Nanobody mutations against a TusA family sulfurtransferase

The nanobody covers a mostly helical face of the TusA family sulfurtransferase from Vineibacter terrae, where nonpolar side chains lie among charged ones, and reaches a neighboring strand.

Target sequence: MSPEASIDITGDVCPMTFVRVKLALEKLPSGAVLRVRLNAGEPLRNVPRSARAEGHEILELVPEAEGSSIHRLMLRRS

Starting nanobody: QVQLQESGGGLVQAGGSLRLSCAASEHLFGIDVMGWFRQAPGKEREFVAAIGLSDGSTYYADSVKGRFTISRDNAKRTQYLQMSSLKPEDTAVYYCAAFNLFTSGSSRPFPLYWGQGTQVTVSS

In silico complex, binder last:
Amino acid sequence: MSPEASIDITGDVCPMTFVRVKLALEKLPSGAVLRVRLNAGEPLRNVPRSARAEGHEILELVPEAEGSSIHRLMLRRS
Amino acid sequence: QVQLQESGGGLVQAGGSLRLSCAASEHLFGIDVMGWFRQAPGKEREFVAAIGLSDGSTYYADSVKGRFTISRDNAKRTQYLQMSSLKPEDTAVYYCAAFNLFTSGSSRPFPLYWGQGTQVTVSS
């Protein structure tokens, strides 16, 4: 899977976490893939849910490494 | 020392309108988005609207779409939030912010600059 862009939101707190993802997706062409690095907890619950609610596709959501609280989320802009 | 100064807040009746302004004291090097956030008592600060500095793209929270409009005058380094059809739930302190969308490596993205805030109160 080859993302056209990537963003690291592990340094953000609500609401900037999804805000940055939302704005980044809106700058990409339809069908583009965005790779997101995010923390467990609220971002992991909220960001995938919010992206799906706005019509984007989740291609992958996995821990960055076994046992990691940091996750890789791959999104396809609708 | 970049400073963001909000103005235009105040008391308005439900259904009314207000226009907020945010002026930057100098050019915002390294910044690609200007936005508005708000915080009601006892609640977390939430996103309202944003505008891209280079392409003029606009973005809105679902709760304000169709009621609020963000715009910018680049020559004056000023952005505006036109608020219409105001509701009591729009009552909050409104903050202007300047930030980046894309950062690589270990940079941690949150607004690089915040304004002081301006109170908006919508009465029924």

Numbering runs sequentially along each chain, without an antibody scheme. All structures here are modeled, and every verdict on binding is computed rather than measured.

At the start, the binder's framework F37 and F47 cover target P15, M16 and V19. In CDR2, D55 forms a salt bridge with target K27, and Y59 rests on target L23 and E26. CDR3 adds the hydrophobic F99, L101 and F102. Mutations are always in the binder, and each variant is built on and compared with the incumbent, the best design so far.

1. F99D+R108K+F110K is a poorer predicted binder than the start. F99 lies against target M16 and L23, while the other two positions make no lasting contact. The variant cannot be placed reliably, so its contacts are unknown, but a carboxylate would plausibly be costly against those nonpolar side chains.

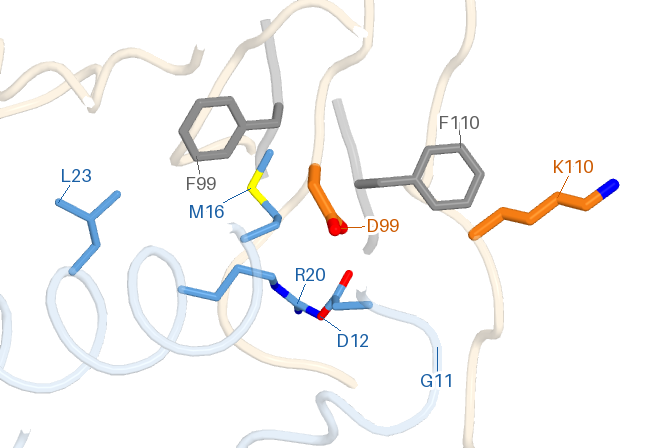
F99D and F110K are shown with target D12, M16, R20 and L23, with old side chains gray, new ones orange and target residues blue. These views use one predicted model apiece and draw its polar contacts as dashes; the description keeps to bonds found in a majority of the models.

2. F102E+G105I is predicted to weaken binding. The F102 ring covers target A5, A24 and K27, whereas G105 has no regular partner. No dependable pose emerges. Glutamate might pair with the lysine, but probably makes a poor cover for the alanines.

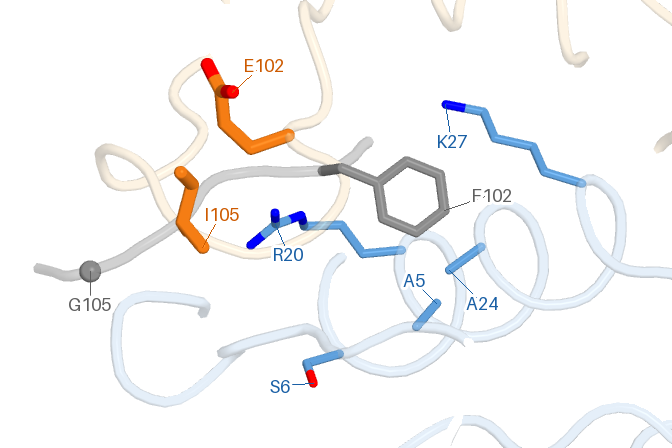
F102E and G105I are shown with target A5, A24 and K27.

3. Y59F+F99W+F102W is computed to be unfavorable. All three positions touch the target and stay aromatic, yet the binder's placement becomes uncertain. The larger tryptophans may not fit where phenylalanine does, though no mutation is tested alone.

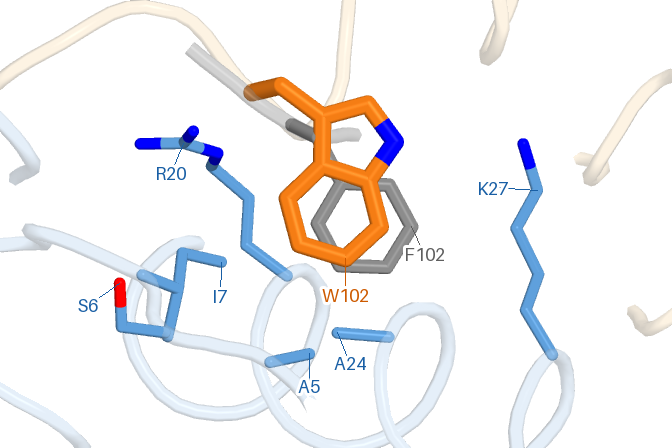
F102W is shown with target A5, I7, A24 and K27.

4. Y59N+F99V+P109H is predicted to destabilize the complex. It removes the rings that flank target L23 and replaces a proline with no stable target contact. The model settles on no pose; lost nonpolar surface is a reasonable guess at the cause.

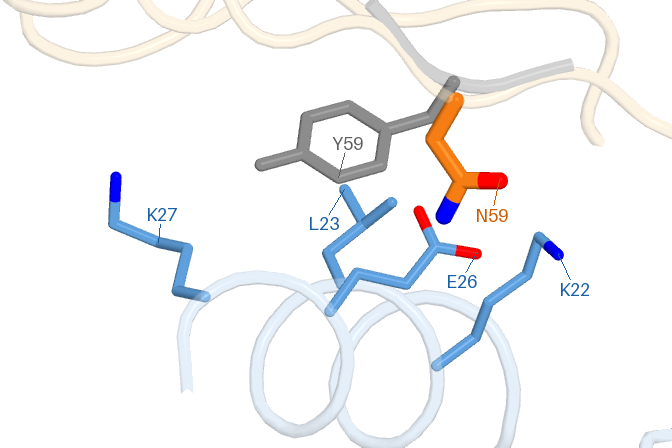
Y59N, laid onto the incumbent's pose, is shown with target L23 and E26.

5. With Y59F+F99Y+F102Y, the nanobody is a poorer predicted binder. One hydroxyl leaves CDR2 and two enter CDR3, beside target M16, L23 and A24. The pose is again unreliable, perhaps because a buried hydroxyl needs a good hydrogen-bond partner to repay the water it gives up.

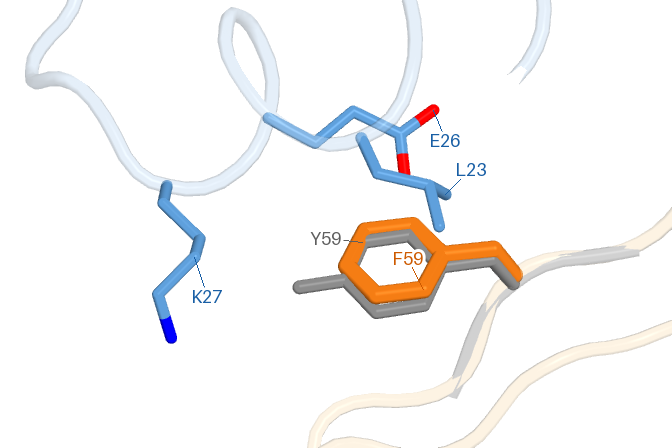
Y59F, laid onto the incumbent's pose, is shown with target L23, E26 and K27.

6. L101G+G105P+F110L is computed to be unfavorable. Only L101 has consistent contacts, with target L23 and K27, and glycine removes that side chain. Moving a glycine and adding a proline could also reshape CDR3, but there is no trustworthy model to check.

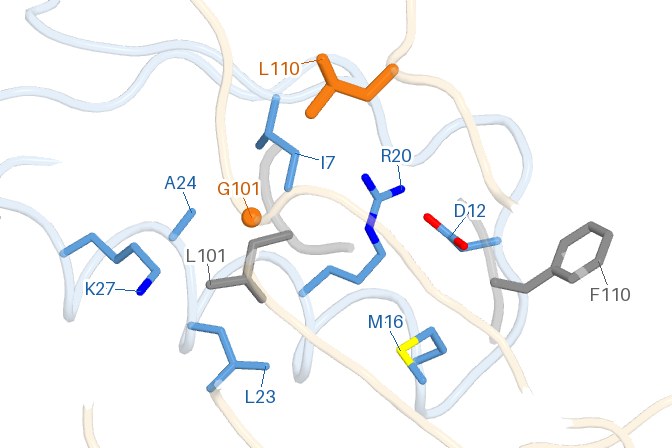
L101G and F110L are shown with target R20, L23 and K27.

7. F99V+L101I+P109V is predicted to weaken binding. The residues over target M16, L23 and K27 stay hydrophobic, yet no clear pose results. Valine and isoleucine branch close to the backbone, so shape and reach may matter here as well as hydrophobicity.

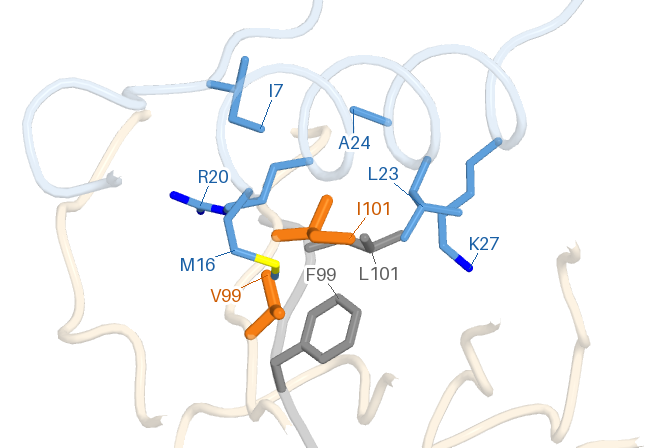
L101I and F99V are shown with target M16, L23 and K27.

8. T103N+F110Y is predicted to strengthen binding and becomes the incumbent. Neither original residue holds a steady contact. Now N103 hydrogen-bonds to the backbone of target D8, while Y110 lies against that aspartate and hydrogen-bonds to it. The pair appears to extend the interface while preserving its hydrophobic center.

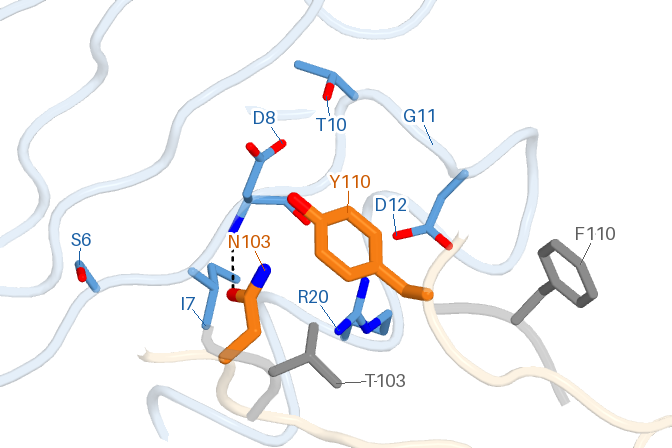
T103N and F110Y are shown with target S6, D8, D12 and R20.

9. L28I+G52L gives a much poorer predicted binder. Neither binder position, in CDR1 and CDR2 respectively, contacts the target consistently beforehand, and the variant has no reliable pose. The contacts do not explain this result.

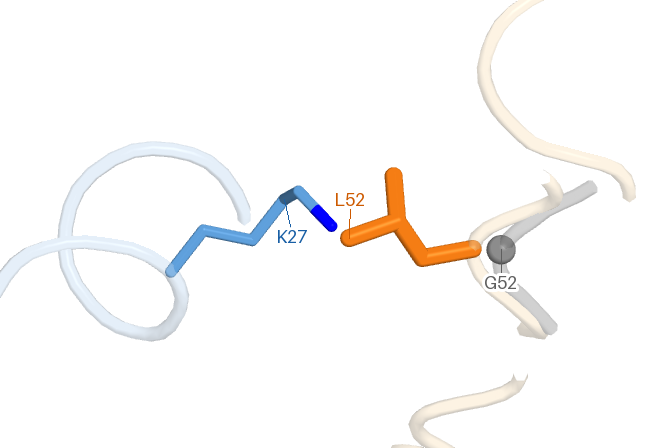
G52L, laid onto the incumbent's pose, is shown with target K27.

10. F99M+L101A+F102L is predicted to destabilize the complex severely. The original side chains together cover target A5, M16, R20, L23, A24 and K27. The replacements are smaller or more flexible, and the binder loses any definite placement, suggesting that this patch needs filling.

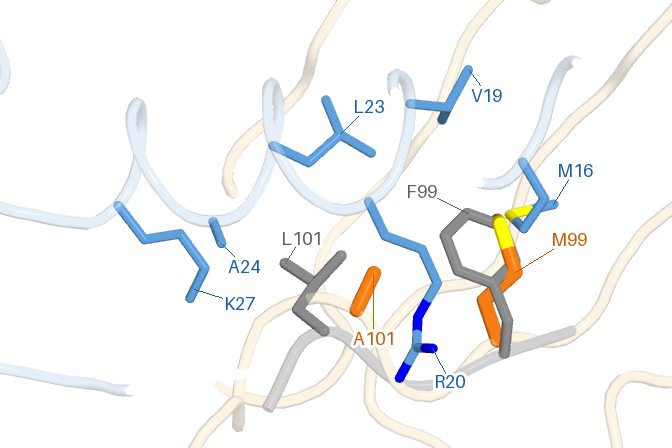
L101A and F99M, laid onto the incumbent's pose, are shown with target M16, L23 and K27.

11. S104D+G105S+P111N is computed to be highly favorable and is carried forward. None of these positions holds a contact before or after. Elsewhere, binder L101 gains a backbone hydrogen bond to target R20 and touches A24, while F102 reaches target L28. Binder F47, Y110 and L112 lose their packing against target L23, D8 and M16, respectively. The gain is probably indirect, through a change in CDR3 conformation.

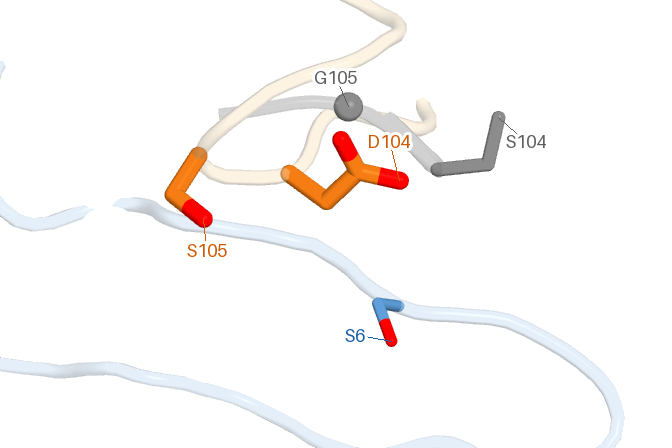
G105S and S104D are shown with target S6, with the old binder laid onto the new pose.

12. Y59L+L101N is predicted to weaken binding. L59 keeps target L23 but trades E26 for K22. N101 adds hydrogen bonds to target R20 while giving up A24 and K27, and binder N100 loses its backbone bond to R20. The new polar contacts apparently cannot make up for what is lost.

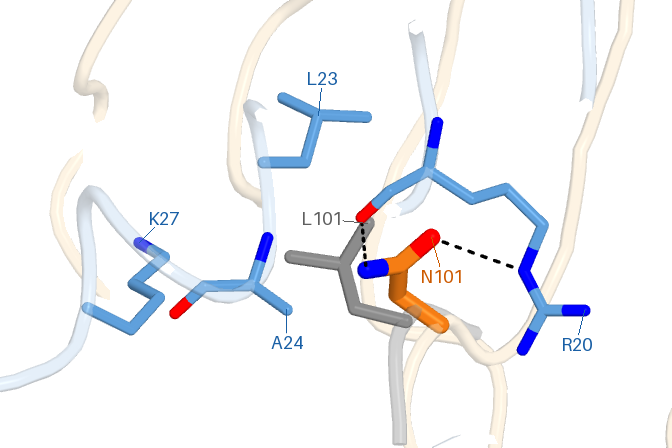
L101N is shown with target R20, L23, A24 and K27.

13. N103S+D104S+Y110F is a far poorer predicted binder. In the incumbent, N103 hydrogen-bonds to target R20 and the backbones of S6 and D8, and Y110 now bonds to target D12. S103 only grazes target S6, and F110 retains just its packing against R20. Position 104 stays out of contact. Losing this polar network is the likely cost.

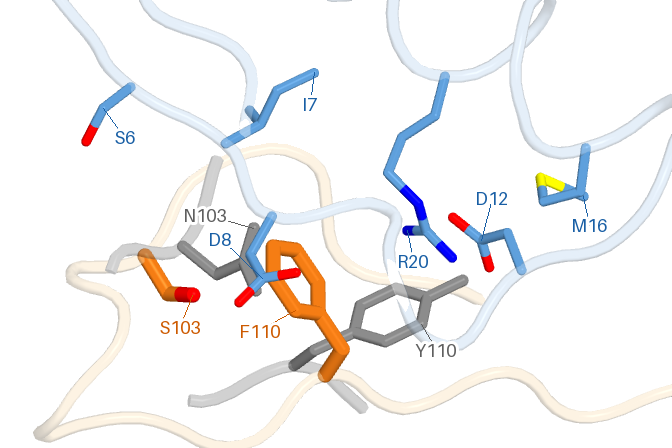
Y110F and N103S are shown with target S6, D8, D12 and R20.

14. N103T+S106R+Y110F is computed to be strongly unfavorable. T103 keeps the bonds to the target backbone but loses the R20 bond and D8 packing. F110 still lies against target D12 and R20 without a hydroxyl to bond, and R106 finds no partner. This points to the asparagine amide and tyrosine hydroxyl, without separating their contributions.

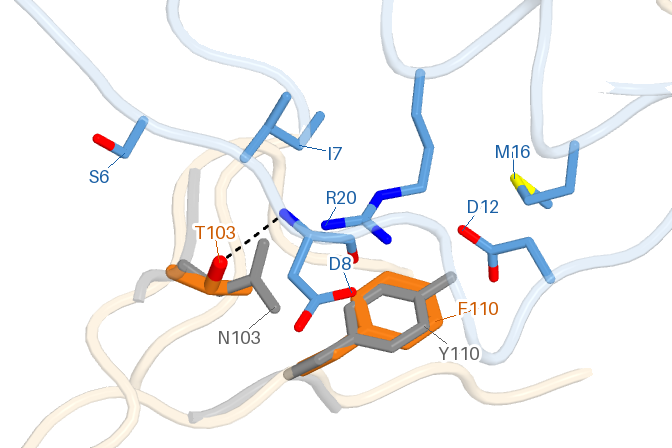
N103T and Y110F are shown with target S6, D8, D12 and R20.

15. Y59W+N100R+L101E is predicted to weaken binding sharply. The backbones of binder N100 and L101 both hold target R20 in the incumbent; the variant cannot be positioned with confidence. Arginine may repel R20, and glutamate is an unlikely match for target L23 and A24.

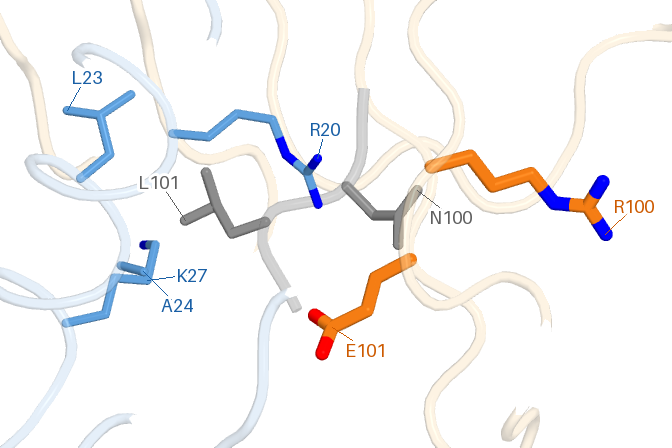
L101E and N100R, laid onto the incumbent's pose, are shown with target R20, L23 and A24.

16. G52K+Y59W+N103K is predicted to destabilize the complex greatly. W59 adds a hydrogen bond to target E26 and packing against K27, while K52, like glycine, just brushes K27. However, K103 keeps none of the asparagine's contacts, and binder D55 loses its salt bridge. Added positive charge near target R20 and K27 may be responsible.

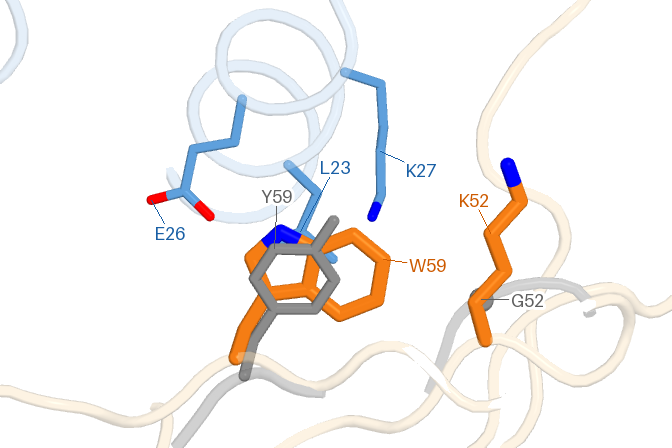
Y59W and G52K are shown with target L23, E26 and K27.

17. Y59K+F102Y makes a much poorer predicted binder. K59 forms a salt bridge with target E26 but sits close to the like-charged K22. Y102 hydrogen-bonds to the backbone of target A24 yet loses target L28. Repulsion and less complete packing could each outweigh the new bonds.

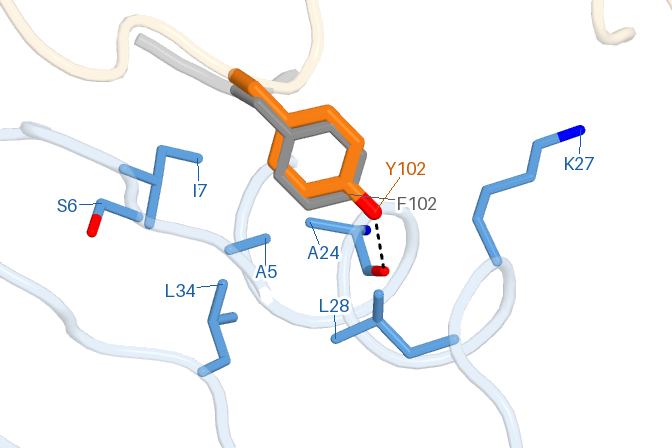
F102Y is shown with target A5, A24, L28 and L34.

18. G52L+D55E+Y59F is predicted to stabilize the complex and becomes the incumbent. L52 lies against target K27, E55 preserves the salt bridge, and F59 keeps target L23 and E26. Binder S54 gains a hydrogen bond to K27, and V33 reaches L23. Enclosing the lysine's hydrocarbon stem while pairing its charge probably helps. G52L and Y59F also appear in variants 9, 3 and 5, so those losses likely reflect the accompanying mutations or the different background.

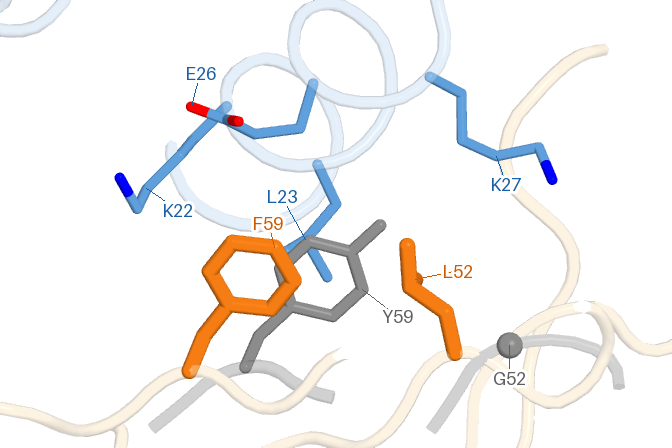
Y59F and G52L are shown with target L23, E26 and K27.

19. L52W+F59K+F99M is computed to be very unfavorable. It adds bulk beside target K27, puts charge over L23 and removes the ring covering M16, R20 and L23. No reliable pose remains, and any of these changes could contribute.

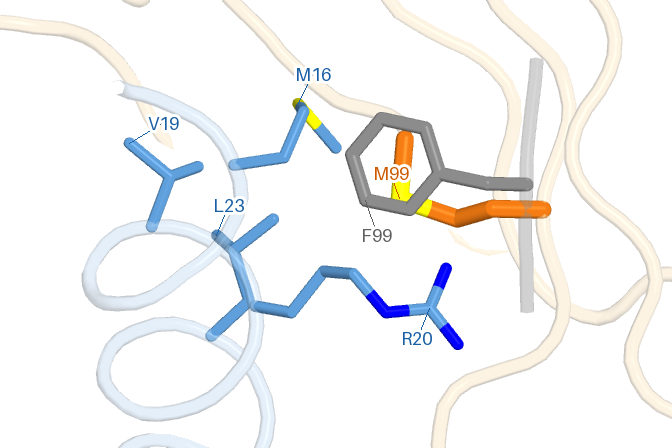
F99M is shown with target M16, V19, R20 and L23.

The best design is variant 18, a far better predicted binder than the start, with a confidently modeled interface. It combines T103N+F110Y, S104D+G105S+P111N and G52L+D55E+Y59F.

Final nanobody: QVQLQESGGGLVQAGGSLRLSCAASEHLFGIDVMGWFRQAPGKEREFVAAILLSEGSTFYADSVKGRFTISRDNAKRTQYLQMSSLKPEDTAVYYCAAFNLFNDSSSRPYNLYWGQGTQVTVSS

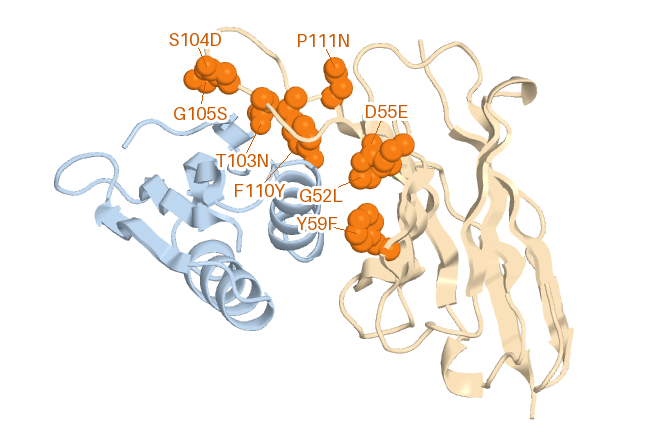
The whole final complex is shown with the target pale blue, the binder pale orange and side chains that differ from the start as orange spheres.

The predictions favor a hydrophobic center with well-matched polar groups around it. Binder F99, L101 and F102 cover the target helix from M16 to K27, with F102 also reaching A5, L28 and L34. Framework F37, F47 and W114 cover the patch at target P15, M16 and V19, though they are never varied.

Around target K27, the favored arrangement is leucine at binder position 52, serine at 54 and an acid at 55, with an uncharged ring at 59 over target L23. At the other edge, it is asparagine at 103 for target S6, D8 and R20, and tyrosine at 110 for target D12. Binder D104, S105 and N111 are favored as a group despite making no steady contact.

The predictions argue against shrinking, enlarging or adding polarity to binder positions 99, 101 and 102, removing the polar groups at 103 and 110, or placing positive charge near target R20, K22 and K27. Because every variant combines mutations, these preferences are firmer for groups of residues than for any single position.